# Reading the interface between a minibinder and tubulin-specific chaperone A

The target is tubulin-specific chaperone A from Hexacorallia: MAAAVDPRLRQLKIKTGIVKRLAKEKTMYEKEVVDQGKKVENMIAENQDEHDIKKQKEVLEESRIMIPDCKRRLKTAYQDLSNLAAECEKDLSDKEDYIQAKQMLEQTVLED

The starting binder has 87 residues: GISREELRARVRESLGRAERRGFDKAAAFLQFLDKRLQILENDDGDGAELVAAAILRAYERVTALAAERPPTDEELRRLYDAVSAAV

Backbone model:
Amino acid sequence: MAAAVDPRLRQLKIKTGIVKRLAKEKTMYEKEVVDQGKKVENMIAENQDEHDIKKQKEVLEESRIMIPDCKRRLKTAYQDLSNLAAECEKDLSDKEDYIQAKQMLEQTVLED
Amino acid sequence: GISREELRARVRESLGRAERRGFDKAAAFLQFLDKRLQILENDDGDGAELVAAAILRAYERVTALAAERPPTDEELRRLYDAVSAAV
Repeated sequence: MAAAVDPRLRQLKIKTGIVKRLAKEKTMYEKEVVDQGKKVENMIAENQDEHDIKKQKEVLEESRIMIPDCKRRLKTAYQDLSNLAAECEKDLSDKEDYIQAKQMLEQTVLED
Repeated sequence: GISREELRARVRESLGRAERRGFDKAAAFLQFLDKRLQILENDDGDGAELVAAAILRAYERVTALAAERPPTDEELRRLYDAVSAAV
């Protein structure tokens, strides 16, 4: 019978993966902004062409605008996972997918 | 279908070509794709395959756009949005 497998376990696993990937994505954008900022500084220090510096600054800005959107998506995914975990606590708290969801929530830091 | 490892290799090869051609924004997008594939390393969940498929489609689109001229800002914005929407 289908009742032997609780569909909430699959949803916990899916939503945990979304939080995990968005958290990694946020870190990726943050590092890219640092790296691109250093590249711009080096180009200025080397007196590189002003048009090339301008192009590189545009690349930096592209990375920077991704951070607020990623933070917003991460907060939404976090809240969604947290809500599902709360619904599952009484029935599924001993299941691996629930435990992994709780661990992901605990290690994920949201920024205002 | 191609494996994630083969896709990553193709992305890196195309990144090198974009850099040599001076297509800096296309190169930045290709580097973004490479890093998104790195995020998927050792991720065997169902969602990871959907993200990889979105990356492949974006890779095919950016290489087509970059065939003759640098992609426009709007074209790249749409590609960033499409890949970012895949979770």

The site lies on the target's helices. Its Arg10, Lys13, Lys20, Arg21 and Lys24 form a basic stretch, while Glu25, Glu32 and Glu62 supply negative charge. Target Ile14, Leu22, Met28, Tyr29 and Met66 offer nonpolar surface.

All structures and outcomes here are computed rather than measured, and real binding may differ. Each variant is built from and compared with the working design, the best so far.

## 1. Asp46→His

Problem: Binder loop residue Asp46 forms a salt bridge with target Arg10. Does a histidine variant at least match the starting design?

Solution: Yes, predicted binding is about equal, and the start remains the working design. His46 trades the salt bridge for packing against target Lys13 and Ile14 and a backbone hydrogen bond to Arg21, changes that may cancel.

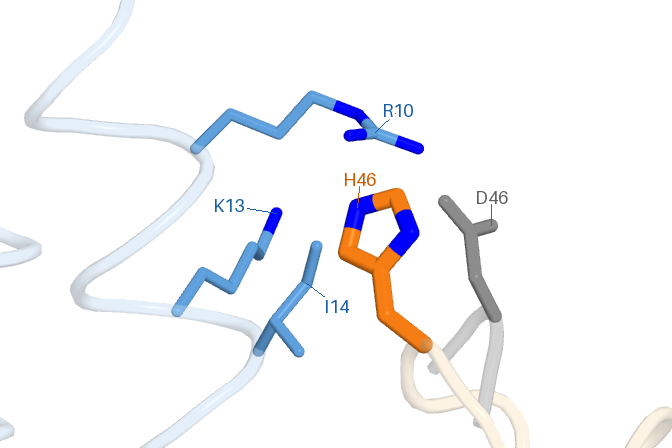
Asp46→His, with the old side chain gray, the new one orange, and target Arg10, Lys13 and Ile14 blue. Dashes in these pictures mark polar contacts in a single prediction; the text counts only contacts that most of the models share.

## 2. Ile39→Val

Problem: Ile39, in binder helix 2, rests against target Arg21, Lys24, Glu25 and Met28, with a backbone hydrogen bond to Lys24. Is valine worth keeping?

Solution: Keep it; predicted binding improves, and Val39 joins the working design. Valine is one carbon smaller but makes the same contacts, so these do not explain the gain.

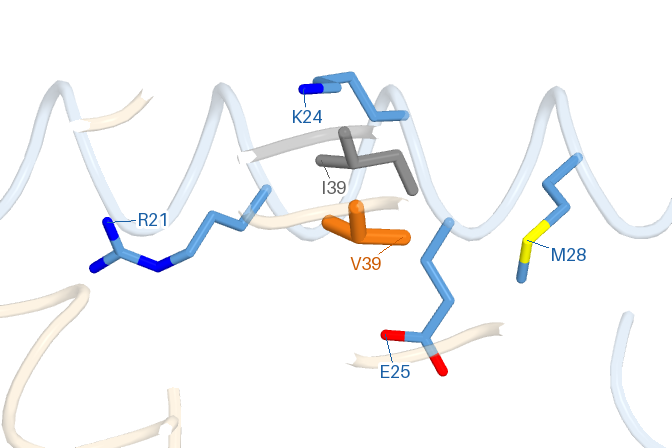
Ile39→Val among target Arg21, Lys24, Glu25 and Met28.

## 3. Ser84→Tyr and Val87→Leu

Problem: Ser84, in binder helix 4, makes a backbone hydrogen bond to target Arg73. The binder's terminal Val87 makes one to target Arg21 and touches Ile18 and Leu22. Are larger residues a help, a hindrance or neither?

Solution: A large hindrance to predicted binding. Tyr84 lies against target Arg73 without the hydrogen bond, Leu87 loses Ile18, and packing elsewhere suffers. The added bulk may shift the binder, though neither substitution is tested alone.

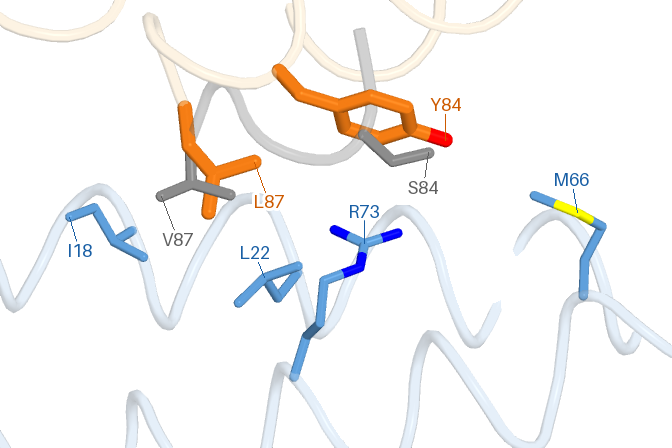
Ser84→Tyr and Val87→Leu with target Ile18, Leu22, Met66 and Arg73.

## 4. Asp46→Glu and Val51→Tyr

Problem: In the working design, Asp46 only grazes target Arg10, and Val51, in binder helix 3, hardly reaches target Arg21. Is the variant's binding stronger or weaker?

Solution: Much stronger, as modelled, and both substitutions carry forward. Glu46 forms a salt bridge with target Arg10, touches Lys13 and Ile14, and makes a backbone hydrogen bond to Arg21. Binder Tyr51 and Asp43 now lean on that same Arg21. Longer reach probably helps, but the credit belongs to the pair.

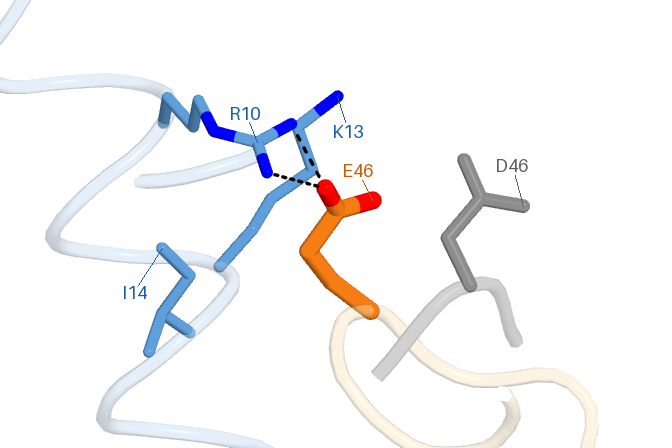
Asp46→Glu near target Arg10, Lys13 and Ile14, with the old binder overlaid on the new pose.

## 5. Val39→Tyr and Ala48→Gln

Problem: Binder Val39 nestles among target Arg21, Lys24, Glu25 and Met28, while Ala48, in binder helix 3, brushes Arg21. Does this pair tighten or loosen the complex?

Solution: It greatly loosens the modelled complex, leaving no reliable placement for the binder. Tyrosine may overcrowd a snug position, although glutamine could also be responsible.

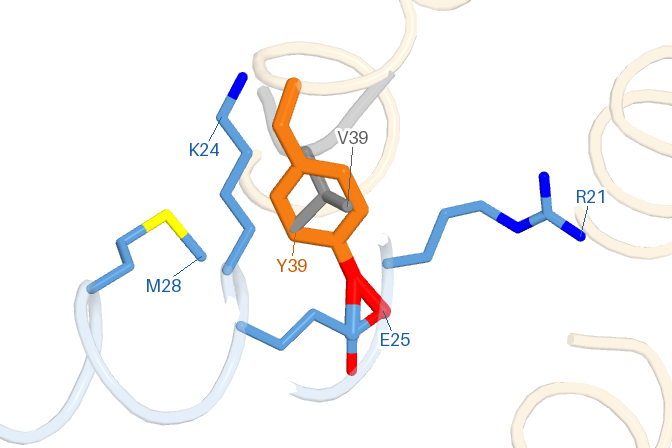
Val39→Tyr with target Arg21, Lys24, Glu25 and Met28.

## 6. Glu41→Gly

Problem: Binder loop residue Glu41 makes a backbone hydrogen bond to target Lys24. Does glycine reduce affinity?

Solution: No, predicted affinity holds about level, and the working design stands. Gly41 has no lasting contact, but binder Asp43 gains a salt bridge with target Lys24, which may compensate.

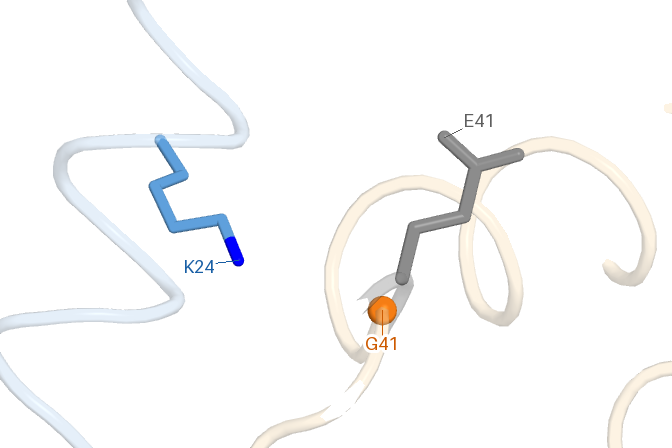
Glu41→Gly beside target Lys24.

## 7. Val39→Glu

Problem: Binder Val39 touches target Met28 and the charged Arg21, Lys24 and Glu25. Does a glutamate variant clear the bar set by the working design?

Solution: No, its predicted binding falls short. Glu39 stops packing against target Arg21 and Lys24 and sits near Glu25, where like charges probably repel.

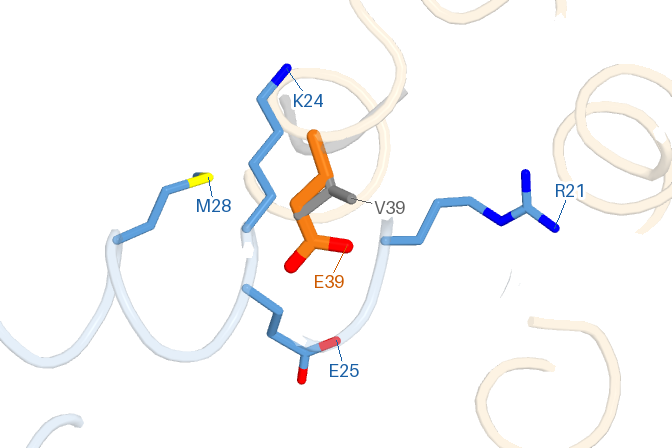
Val39→Glu among target Arg21, Lys24, Glu25 and Met28.

## 8. Asp43→Gln and Ala48→Asp

Problem: Binder loop residue Asp43 lies against target Arg21 in a salt bridge, and binder Ala48 skims the same arginine. Keep this relocation of charge, or cut it?

Solution: Cut it; predicted binding worsens sharply, and no dependable arrangement emerges. Neutral glutamine cannot form the salt bridge, and an acid at position 48 is apparently no replacement.

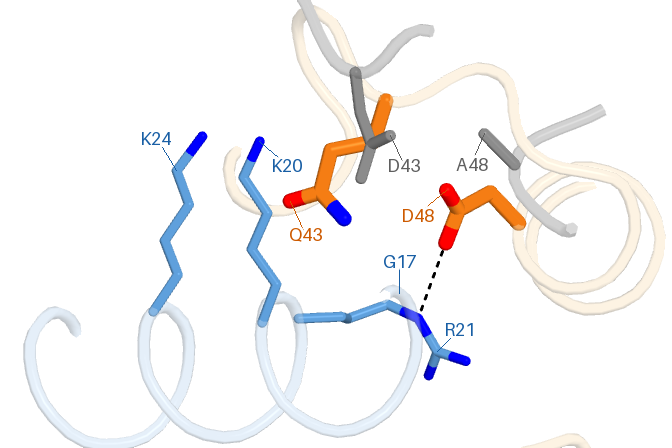
Asp43→Gln and Ala48→Asp with target Gly17, Lys20, Arg21 and Lys24.

## 9. Glu41→Arg and Glu46→Pro

Problem: Binder Glu41 hydrogen-bonds to target Lys24, and binder Glu46 engages target Arg10, Lys13, Ile14 and Arg21. Does replacing both acids help or hinder?

Solution: It hinders predicted binding. Arg41 scarcely meets target Lys24, and Pro46 retains only Lys13. A more positive, stiffer loop probably suits this basic stretch less well.

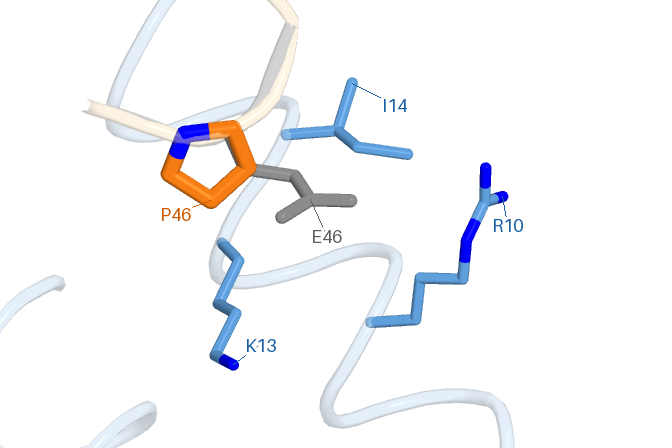
Glu46→Pro near target Arg10, Lys13 and Ile14.

## 10. Lys35→Asp and Arg36→Tyr

Problem: On binder helix 2, Lys35 pairs with target Glu32 and touches Met28. Its neighbour Arg36 pairs with target Glu25 and hydrogen-bonds to Tyr29. Do the substitutions make binding stronger or weaker?

Solution: Far weaker in the prediction, with the binder's position uncertain. The likely cause is removing positive charges that face target acids while adding a negative one.

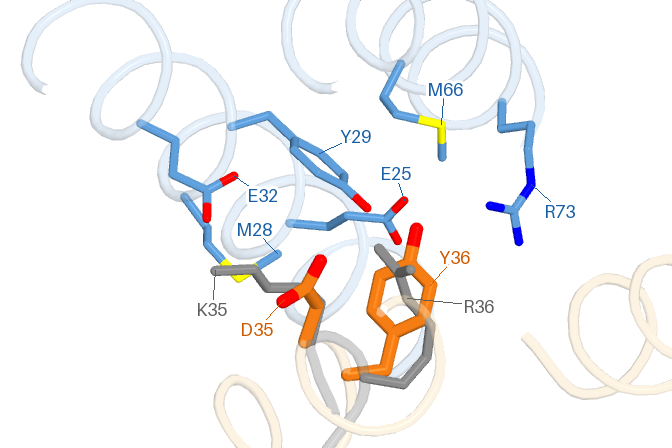
Lys35→Asp and Arg36→Tyr overlaid on the earlier pose, near target Glu25, Met28, Tyr29 and Glu32.

## 11. Asp43→Glu and Tyr51→Trp

Problem: Binder Asp43 and Tyr51 both press against target Arg21, the aspartate also pairing with its charge. Do larger relatives tighten or loosen the complex?

Solution: They loosen the computed complex. Trp51 keeps its contact, but Glu43 switches to target Lys20 and Lys24, and binder Glu46 loses its packing and backbone hydrogen bond. The longer acid may pull the loop out of place.

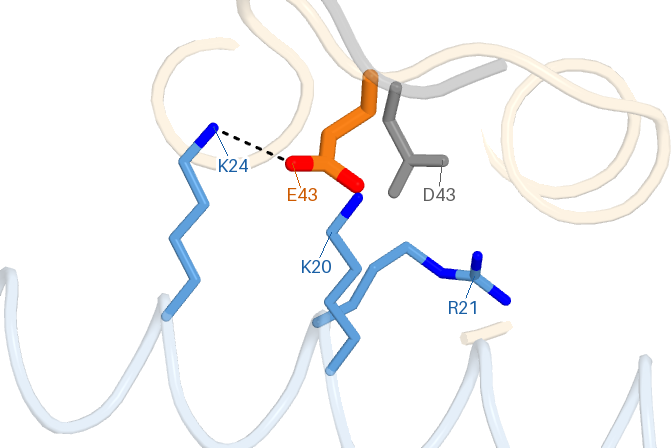
Asp43→Glu with target Lys20, Arg21 and Lys24.

## 12. Arg36→Leu and Ser84→Gln

Problem: Binder Arg36 holds target Glu25 and Tyr29, and binder Ser84 hydrogen-bonds to target Arg73. Do these substitutions reduce affinity?

Solution: No, expected affinity is about the same, and neither is adopted. Leu36 keeps only packing against target Glu25, while Gln84 adds packing against target Arg73 and a hydrogen bond to Asp69. Gains at one position may offset losses at the other.

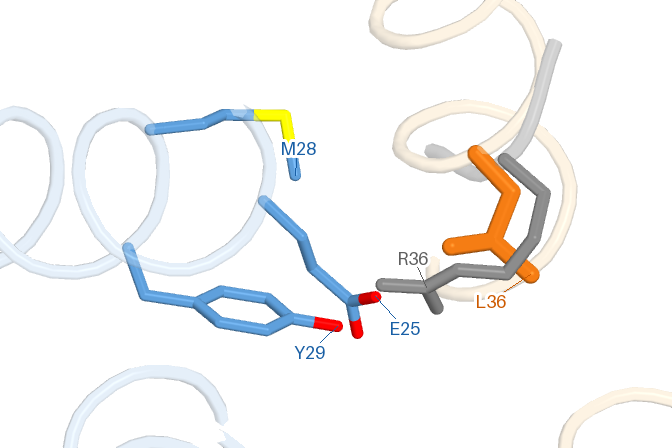
Arg36→Leu beside target Glu25, Met28 and Tyr29.

## 13. Arg36→Ala and Ala48→Leu

Problem: Binder Arg36 reaches target Glu25 and Tyr29, whereas binder Ala48 just grazes target Arg21. Does shrinking one and enlarging the other match the working design?

Solution: No, predicted binding falls below it. Ala36 makes no consistent contact, and Leu48 still hardly meets target Arg21, so the arginine's lost interactions seem insufficiently repaid.

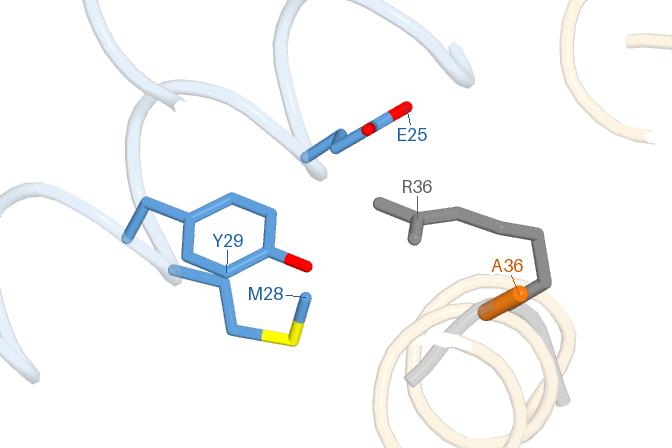
Arg36→Ala beside target Glu25, Met28 and Tyr29.

## 14. Glu41→Asp and Val87→Ala

Problem: Binder Glu41 and Val87 make backbone hydrogen bonds to target Lys24 and Arg21 respectively, and the valine touches target Leu22. Keep the shorter side chains, or cut them?

Solution: Cut them; computed binding is much worse. Both hydrogen bonds survive, but Ala87 loses target Leu22, and binder Asp43 stops packing against target Arg21. Lost packing is a plausible cause, though the substitutions cannot be separated.

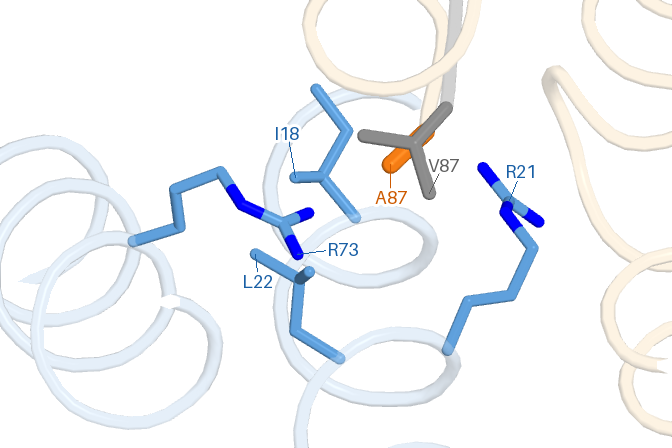
Val87→Ala with target Ile18, Arg21, Leu22 and Arg73.

## 15. Arg36→Lys and Ala48→Gln

Problem: Binder Arg36 bonds with target Glu25 and Tyr29, and binder Ala48 lies at the edge of target Arg21. Is this charge-preserving pair a help, a hindrance or neither?

Solution: A severe hindrance in the model, with no trustworthy placement. Lysine may lack arginine's hydrogen-bonding geometry, but Gln48, also present in variant 5, is equally suspect.

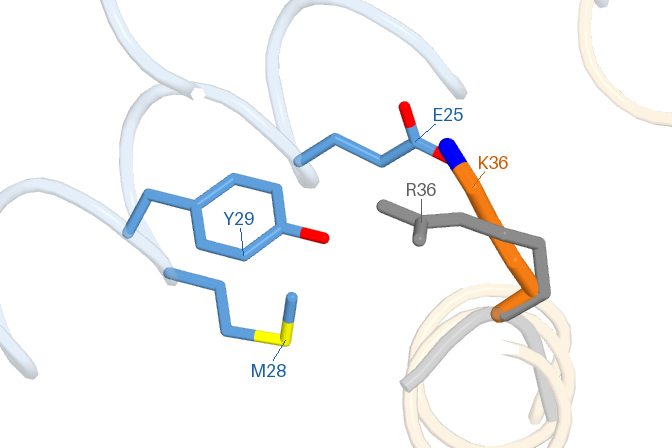
Arg36→Lys beside target Glu25, Met28 and Tyr29.

## 16. Asp43→Tyr and Tyr51→Trp

Problem: Binder Asp43 and Tyr51 share target Arg21. With aromatic rings at both positions, is binding stronger or weaker?

Solution: Much weaker, as predicted, and no convincing complex forms. Variant 11 also carries Trp51 and suffers less, suggesting that position 43 prefers an acid to a bulky neutral ring.

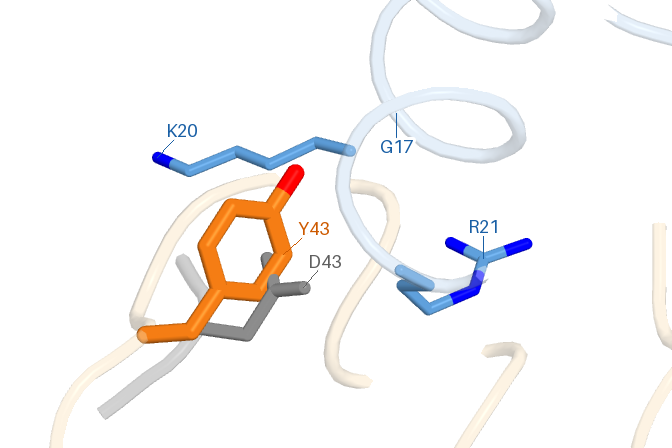
Asp43→Tyr near target Gly17, Lys20 and Arg21.

## 17. Phe32→Ser and Leu40→Phe

Problem: In binder helix 2, Phe32 rests on target Met66 and Leu40 brushes target Arg21. Does moving the ring tighten or loosen the complex?

Solution: It loosens the modelled complex greatly. Phe40 settles against target Arg21, but Ser32 leaves Met66. Binder Val39 loses target Arg21, and binder Arg36 loses its salt bridge. Both lost nonpolar contact and crowding may contribute.

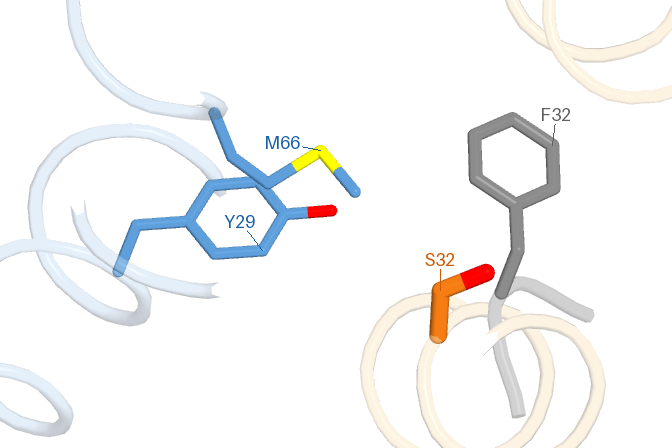
Phe32→Ser with target Tyr29 and Met66.

## 18. Gln31→Arg and Tyr80→Phe

Problem: Neither Gln31, in binder helix 2, nor Tyr80, in helix 4, consistently touches the target. Does replacing them reduce affinity?

Solution: No, it raises predicted affinity, and both substitutions enter the working design. Arg31 lies against target Val59 and forms a salt bridge with Glu62, while Phe80 meets target Met66. Charge pairing, nonpolar packing or both may account for the gain.

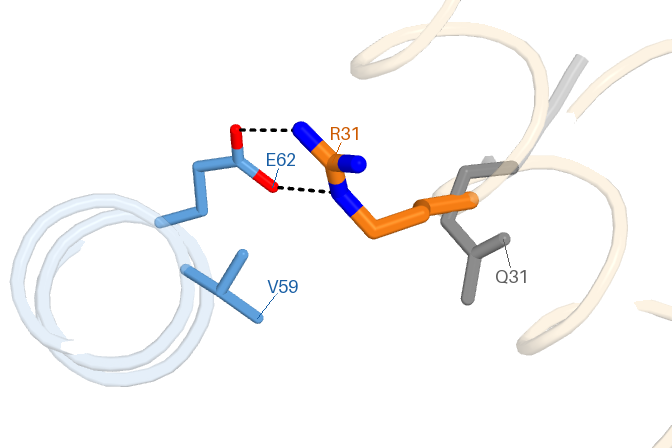
Gln31→Arg with target Val59 and Glu62.

## 19. Gly47→Ala and Ala48→Trp

Problem: Binder loop residue Gly47 and its neighbour Ala48 only skim target Arg21. Does a bulkier variant at least equal the working design?

Solution: No, predicted binding falls far short. Neither new residue holds the target, and binder Arg36 and Glu41 lose their hydrogen bonds. Extra bulk may distort the turn into helix 3.

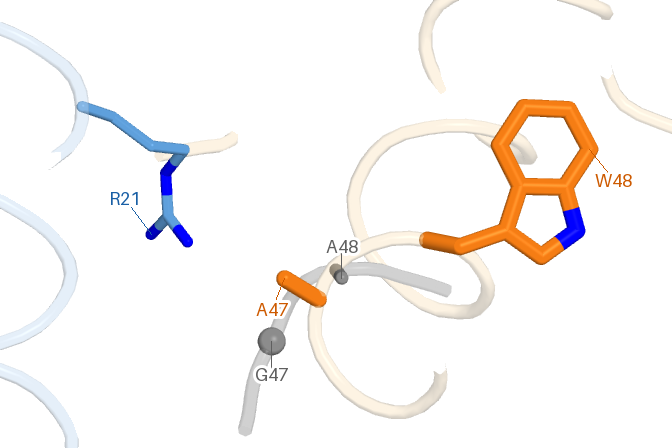
Gly47→Ala and Ala48→Trp near target Arg21, with the old binder overlaid on the new pose.

## What this target wants

The best design carries Gln31→Arg, Ile39→Val, Asp46→Glu, Val51→Tyr and Tyr80→Phe, and is predicted to bind far better than the start.

Its sequence is: GISREELRARVRESLGRAERRGFDKAAAFLRFLDKRLQVLENDDGEGAELYAAAILRAYERVTALAAERPPTDEELRRLFDAVSAAV

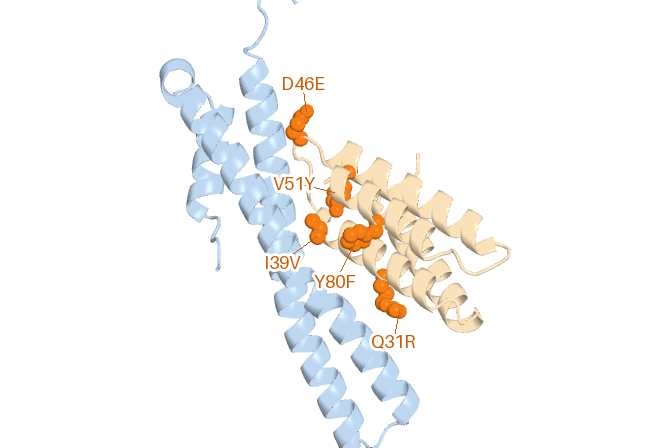
The final complex, with the target pale blue, the binder pale orange, and side chains that differ from the start as orange spheres.

The predictions favor a binder that complements the target's charges. In the binder's loop, Asp43 and Glu46 pair with target Arg21 and Arg10. On binder helix 2, Arg31, Lys35 and Arg36 pair with target Glu62, Glu32 and Glu25, although leucine at 36 is tolerated alongside Gln84.

They also favor closely fitted packing. The clearest case is a small nonpolar valine at binder position 39, which outperforms isoleucine and glutamate in single substitutions. Paired substitutions support binder Phe32 and Phe80 against target Met66, binder Tyr51 against target Arg21, and binder Val87 against target Leu22.

The predictions disfavor placing acids beside target acids, replacing binder Asp43, and resizing binder Val87. Every variant that enlarges binder Ala48 also fares worse, so a small residue is the safer choice there, though that position is never changed alone.